# Reading a minibinder interface, mutation by mutation

A phenylalanine sits among the charged and polar side chains of this site on the fluoroquinolone resistance protein from Pragia fontium. Facing it is a helical minibinder of 91 residues. Every structure and effect described here comes from computational prediction, with nothing measured.

Target sequence: MKHREFYDQHFSRDDFPDDTIEHCHFYRCGFDRADLSELRFLHCKFYDEQHDAGCSFYRATLKDTLFSHCDLSMSDFRHTDAIGLEISDCKAQGTDFRGASFRNMIGQNSYFCTATLLRNNFCYASFEDVILEQCDLRENRWSEANLLAAKFSGSDLSGGEFHHIDWQSADFTCCDLTGCDLSQLDVRRVDLTGVKITQEQQSQLLEPLGIIVI

Starting binder: MHKESVLNILGGYKDAVSEEIVDRLIEQMKGDGYIGKFLLTRVRRKSKDGLFEELKKEIIEKIILLIEDEEKKKIVIEIFLEMIDQIKAAQ

Predicted structure:
């Protein structure tokens, strides 16, 4: 499917006979409960500027689904089954991932997570209560995102932008935070056990304590 | 699991890993792409730290835990151990 425009339409798996969707525009479209597993959306737009509205993926299946170079702004990803979801080089401002699952359950109440979220703009997005442990989350803009009760333990968050987030409200233990501006992070209030930083970042953590780094 | 996904996850190590190994991995992880991506993320993280022997041990343990088919388990272990050797050799 290439170079198509769709308006106010609902999609299911049967609408996508080819696994690749390129340069398509979906204005005010719904994908609710659709099986989008392993589909590739390349250079697609899901945002309608005139109506300031995204698309709905509410309860969709996004197993190993790829969005690359897309505009996902204001789209609803709530309660999706998103194990292995990949979003790269996307506009994703104001997206909502509440209730999205990136987990694969292993017997006896254990699990692992898989998600690849690279070089996206997630400003104002919600990841409230989302579990993204040991995931590849490099080079995203998370500024002004709702990360309340999010669990990132062990994830690669390197190169991320975190302006105006509540650092205390999420789990950043064992994360790679190299390449991030940590100047708003208060080490007295955040559990940084196992966190990786570079030497260049040391002063960002120490100066708010009144320590002079030369 | 898509080839572009593998290359994105490997990042700076993508040129160290042969196309043959990438293709074999994609074939073996068909339908289980999220397991392959999880393992690739561990390879990148530990390779960045130079902990290649610890990485090999961890990868074997994770594959044994996550893959049920005994023949597939063996093949996937061989793929990842060769991948790790290619990355190590390029350092």
């Amino acid at each position: 499917m290439k170079h198509r425009e769709f308006y106010d339409q609902h999609f299911s798996r049967d609408d996508f006979p080819d696994d690749t969707i390129e340069h398509c525009h979906f204005y005010r479209c719904g994908f609710d409960r659709a099986d989008l597993s392993e589909l590739r959306f390349l250079h697609c737009k899901f945002y309608d500027e005139q109506h300031d509205a995204g698309c709905s993926f509410y309860r969709a299946t996004l197993k190993d689904t790829l969005f690359s170079h897309c505009d996902l702004s204001m789209s609803d990803f709530r309660h999706t089954d998103a194990i292995g979801l990949e979003i790269s080089d996307c506009k994703a401002q104001g997206t909502d991932f509440r209730g999205a699952s990136f987990r694969n359950m292993i017997g006896q109440n254990s699990y692992f997570c898989t998600a690849t979220l690279l070089r996206n703009n997630f400003c104002y997005a919600s990841f409230e209560d989302v579990i993204l442990e040991q995931c590849d989350l490099r080079e995203n803009r998370w500024s002004e995102a709702n990360l309340l009760a999010a669990k990132f333990s062990g994830s690669d968050l390197s190169g991320g932008e975190f302006h105006h987030i509540d650092w205390q409200s999420a789990d950043f233990t064992c994360c790679d935070l190299t390449g991030c501006d940590l100047s708003q992070l208060d080490v007295r209030r955040v559990d940084l056990t196992g966190v990786k930083i570079t030497q260049e970042q040391q002063s960002q953590l120490l100066e708010p304590l009144g320590i002079i780094v030369i | 699991m898509h080839k572009e996904s593998v290359l994105n996850i490997l990042g700076g190590y993508k040129d160290a890993v042969s196309e043959e190994i990438v293709d074999r991995l994609i074939e073996q992880m068909k339908g289980d792409g999220y397991i392959g991506k999880f393992l690739l993320t561990r390879v990148r993280r530990k390779s960045k730290d130079g902990l290649f022997e610890e990485l090999k041990k961890e990868i074997i343990e994770k594959i044994i835990l996550l893959i049920e088919d005994e023949e597939k388990k063996k093949i996937v272990i061989e793929i990842f151990l060769e991948m790790i050797d290619q990355i190590k050799a390029a350092q």

Binder helix 1 lies near target R40 and E86, helix 3 runs from target D64 past F112 toward D156 and K196, and helix 4 meets target I106. Each step mutates the parent sequence, meaning the best design so far.

## Step 1: N8Y, R42L and D49R

What happens when helix 1 gains a tyrosine and two charges change on helix 3?

Prediction: The modelled interface deteriorates, so the parent sequence stays. Y8 reaches target R119 but gives up the asparagine's hydrogen bond to target E86. R49 loses the salt bridge to target K196, while position 42 has little contact to lose. Either broken polar interaction could be responsible.

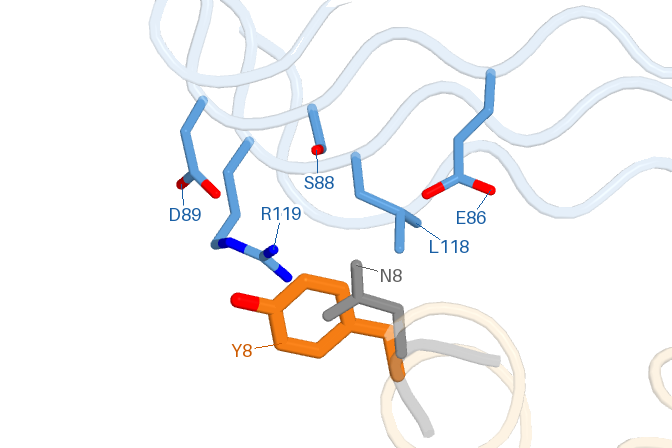
N8Y near target E86, L118 and R119, with the old side chain gray, the new one orange and target residues blue. In every panel, a dashed line is a polar contact in that particular model; the text counts only contacts that most of the models share.

## Step 2: K48H and L66G

How does the binder fare with histidine for lysine and glycine for leucine?

Prediction: It is predicted to bind worse. H48, shorter and mostly neutral, loses the salt bridge to target D176. Glycine has no side chain to replace the leucine lying against target I106 and F112. Neither mutation is kept.

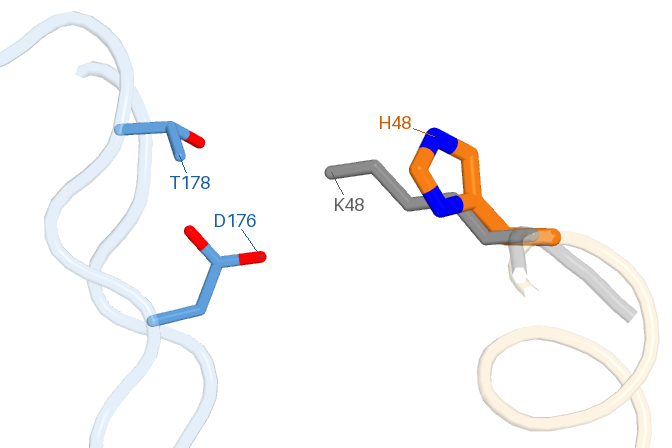
K48H beside target D176 and T178.

## Step 3: F38Y and R45E

What follows from adding a ring hydroxyl and reversing a charge?

Prediction: The modelled interface improves, and both mutations enter the parent sequence. Y38 keeps the contact with target F112 and adds T114. E45 loses the arginine's hydrogen bond to the backbone of target G154, and exchanges a like-charged neighbor, target K196, for target D156 and D176. The broader aromatic contact seems the likelier benefit, though it is not tested alone.

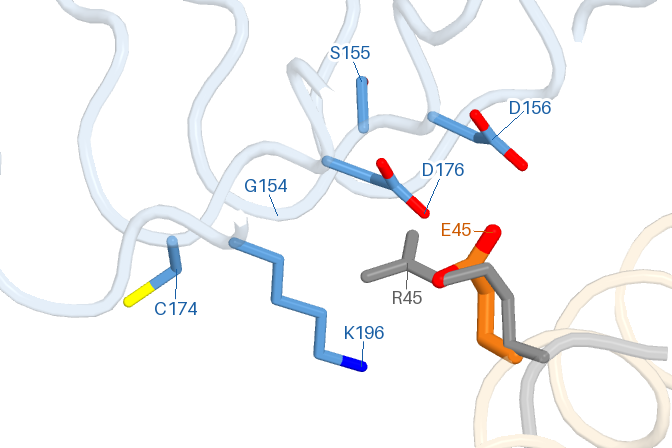
R45E among target G154, D156, D176 and K196.

## Step 4: D49N, L65F and L66K

What if an aspartate turns neutral while two leucines become phenylalanine and lysine?

Prediction: This is a far poorer predicted binder, and it is set aside. N49 loses the salt bridge to target K196. Neither F65 nor K66 retains the leucines' contact with target I106, although K66 still meets F112. Uncovering the hydrophobic patch probably compounds the lost charge pair.

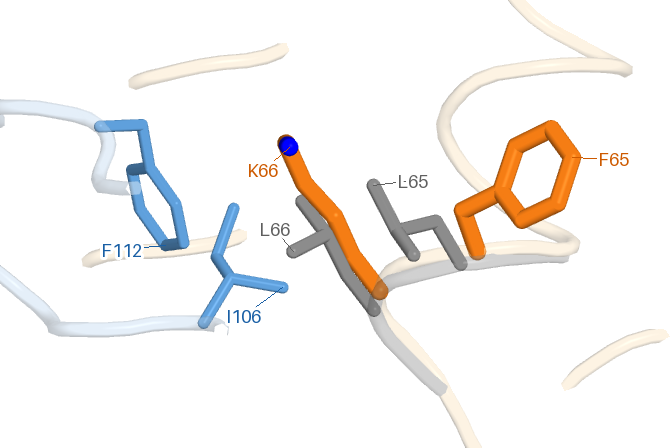
L66K and L65F with target I106 and F112.

## Step 5: S5M, R42T and L65W

How does the site respond to more bulk at binder positions 5 and 65, and less at 42?

Prediction: The modelled interface deteriorates sharply, leaving the parent sequence unchanged. M5 rests against target E86 and T116 but cannot donate the serine's hydrogen bond to E86. W65 still meets target I106, and T42 makes no stable contact. Covering a carboxylate without giving it a polar partner may be costly.

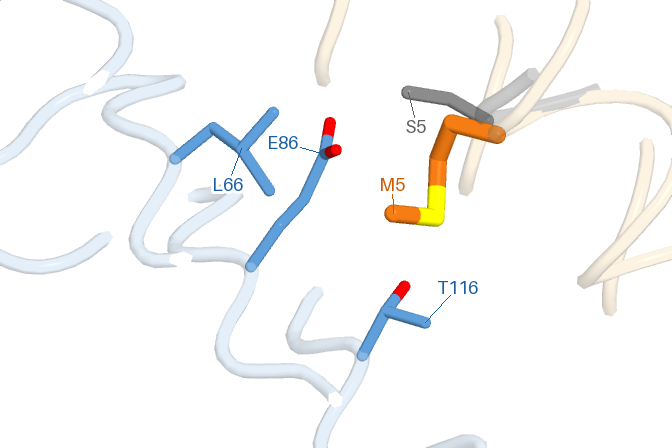
S5M near target L66, E86 and T116.

## Step 6: E4R, I35V and R44Q

What comes of adding an arginine to helix 1, removing one from helix 3 and trimming an isoleucine?

Prediction: The design is predicted to bind much worse and is dropped. R4 loses the salt bridge to target R40, Q44 loses those to target D136 and D156, and the binder shifts position. V35, like isoleucine, only grazes target F112, so the broken charge pairs are the likelier cause.

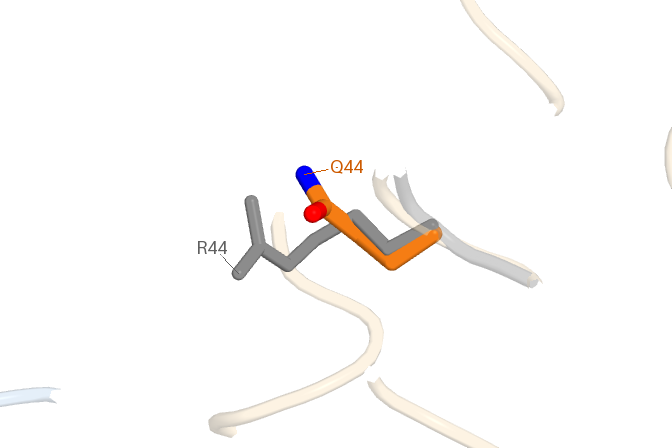
R44Q with the old binder laid onto the new pose, and no target residue close enough to draw.

## Step 7: Y38A, R44V and L66G

What is the effect of shrinking three side chains together?

Prediction: A much poorer predicted binder results, and the parent sequence stands. The mutations remove the ring against target F112 and T114, the charge paired with target D136 and D156, and the leucine against target I106 and F112. The variant cannot be placed reliably on the target, so its new contacts are unknown.

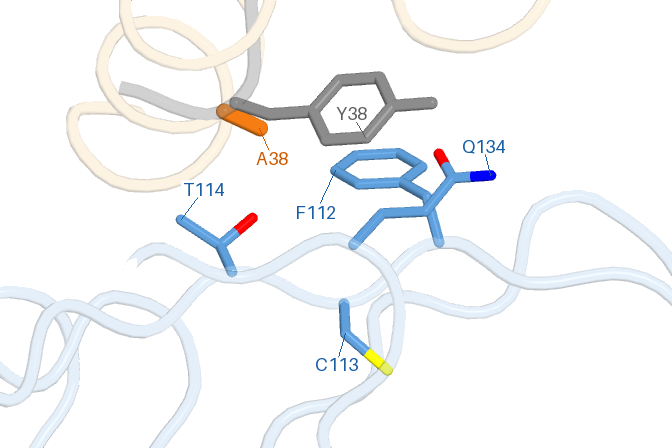
Y38A with target F112, T114 and Q134.

## Step 8: N8H and K37N

How do histidine at position 8 and asparagine at 37 compare with the parent residues?

Prediction: The modelled interface deteriorates, and neither is retained. H8 adds a hydrogen bond to target E86. However, N37 loses the lysine's salt bridges to target D64 and E86 and its hydrogen bond to the G84 backbone, which probably outweighs that gain.

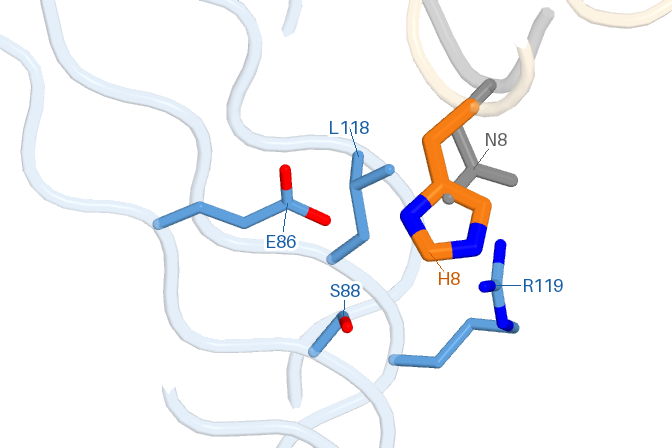
N8H near target E86, L118 and R119.

## Step 9: E45I and L65Y

What if a glutamate becomes hydrophobic and a leucine becomes aromatic?

Prediction: The variant is predicted to bind worse and is discarded. I45 still touches target D156 without the glutamate's repelling charge, and Y65 keeps the contact with target I106. These contacts do not explain the decline.

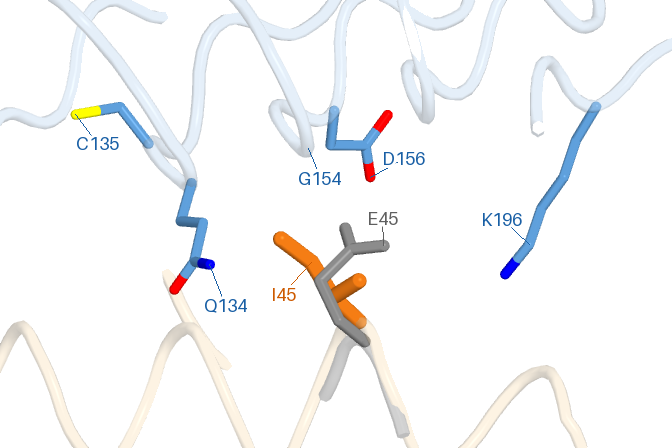
E45I near target G154, D156 and K196.

## Step 10: E4R and R44M

How does arginine at position 4 fare alongside methionine at 44?

Prediction: The modelled interface deteriorates greatly, so the parent sequence remains. As in step 6, the salt bridges to target R40, D136 and D156 disappear and the binder moves. R4 now lies against target L66, while M44 finds no lasting partner. Both steps alter both positions, so their shares of the loss are unresolved.

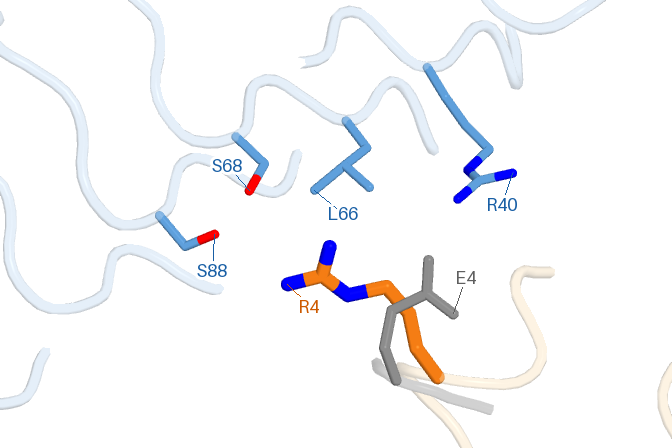
E4R with target R40, L66 and S68.

## Step 11: T41N, R42Q and L66I

What do two amides and a leucine isomer change?

Prediction: They give a better predicted binder, which becomes the parent sequence. Where threonine only brushes the surface, N41 hydrogen bonds to the backbone of target Q134 and rests against D136. Q42 remains marginal, and I66 keeps target F112 while losing I106. The new hydrogen bond may help, but no mutation is isolated.

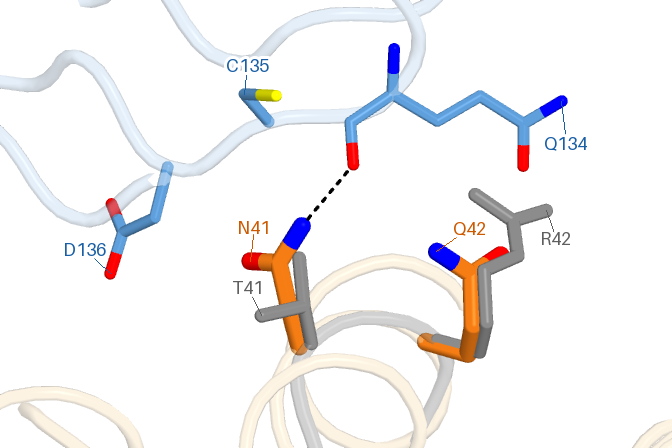
T41N and R42Q beside target Q134, C135 and D136.

## Step 12: Y34R and L65V

What happens when arginine replaces a tyrosine and valine replaces a leucine?

Prediction: The design is predicted to bind worse and is not carried forward. R34 preserves the backbone hydrogen bonds to target D64 and T114 and adds a hydrogen bond to N104, but loses the ring's packing against target K63, D64 and F112. The shorter V65 scarcely reaches target I106. Thinner packing at both positions is a plausible cause.

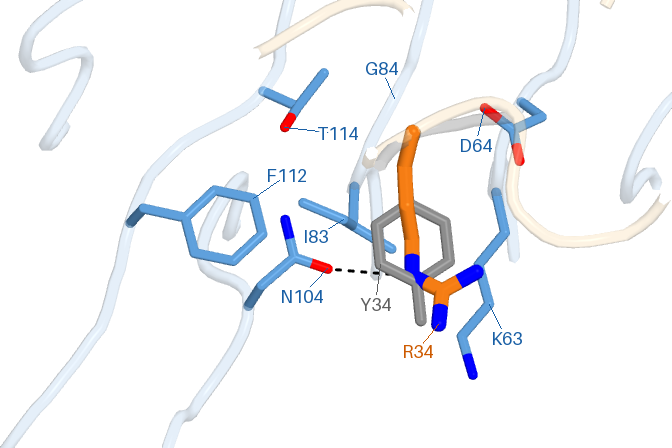
Y34R among target D64, I83, N104, F112 and T114.

## Step 13: N8D, N41T and E45I

What if helix 1 gains an acid, helix 3 loses one and position 41 returns to threonine?

Prediction: The modelled interface improves, and all three mutations are kept. D8 adds a salt bridge to target R119 while preserving the asparagine's contacts. I45 gives up a salt bridge to target K196 but removes a negative charge near target D156 and D176. T41 lies against target C135 and D136, and binder Q42 takes over the hydrogen bond to the Q134 backbone. Since E45I also appears in the poorer design of step 9, its own contribution is uncertain.

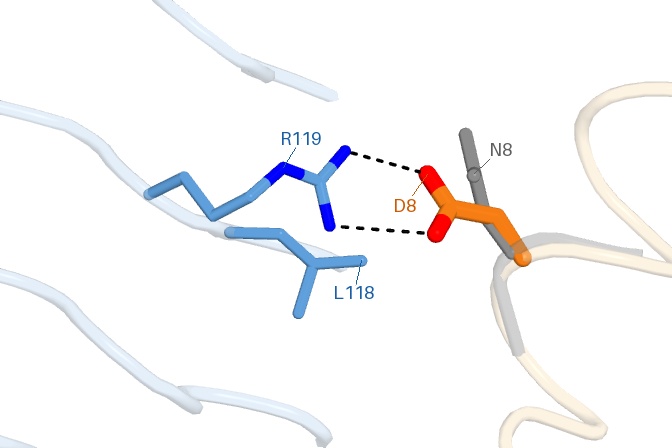
N8D beside target L118 and R119.

## Step 14: H2W, I35M and K37L

How does the site receive tryptophan, methionine and leucine?

Prediction: This variant is predicted to bind far worse and is dropped. L37 loses the lysine's salt bridges to target D64 and E86 and meets target M74 instead. W2 leaves target R40 for A53 and G54, and M35 touches target Y124. These new partners suggest a differently seated binder, perhaps because the lysine anchor is gone.

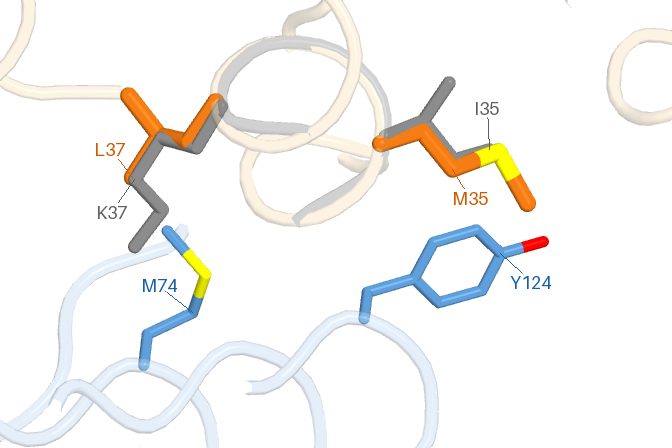
K37L and I35M near target M74 and Y124, with the old binder laid onto the new pose.

## Step 15: D8V, I9V and Y34F

What results from two valines on helix 1 and a ring without its hydroxyl?

Prediction: The modelled interface deteriorates markedly, and the parent sequence holds. V8 loses the salt bridge to target R119 and the packing against L118. V9 stays peripheral, and F34 keeps the tyrosine's contacts. This points toward position 8, without clearing the other mutations.

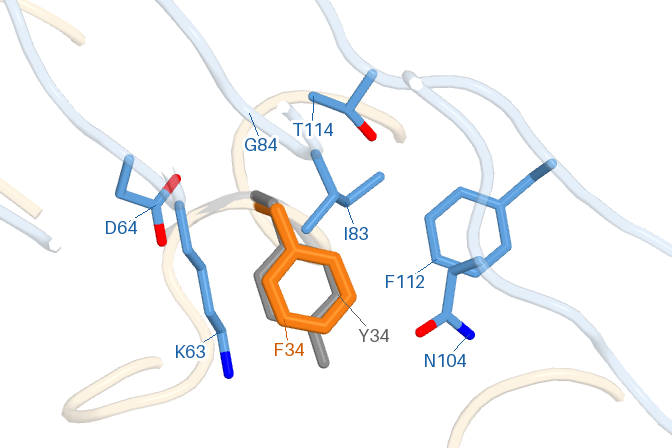
Y34F among target D64, I83, N104, F112 and T114.

## What this target wants from a binder

The best design comes from step 13 and is predicted to bind far better than the start, with a confidently modelled interface. It carries N8D, F38Y, R42Q, R45I and L66I.

Final binder: MHKESVLDILGGYKDAVSEEIVDRLIEQMKGDGYIGKYLLTQVRIKSKDGLFEELKKEIIEKIILIIEDEEKKKIVIEIFLEMIDQIKAAQ

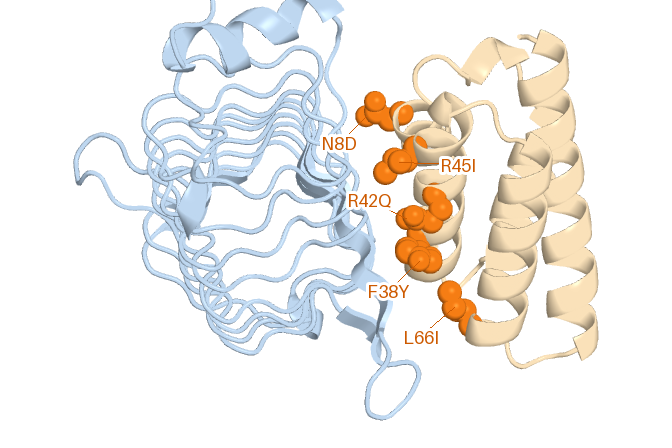
The final complex, with the target pale blue, the binder pale orange and side chains that differ from the start as orange spheres.

The predictions favor aromatic binder residues, Y34 and Y38, over target F112 and T114. Beside them they favor medium aliphatic side chains: L65 against target I106, and leucine or isoleucine at 66 against target F112.

Around that patch, they favor complementary charges. Binder E4, D8 and D49 pair with target R40, R119 and K196, respectively. Binder K37 bridges target D64 and E86, while binder R44 and K48 meet the target's acidic row of D136, D156 and D176. Polar binder residues S5 and Q42 supply hydrogen bonds to target E86 and Q134.

Designs generally fare worse in the predictions when they neutralize or reverse those charges, replace the aromatic rings with other shapes, put glycine at 66, or swap L65 for an aromatic residue or valine. Because the mutations come in groups, each preference remains an inference.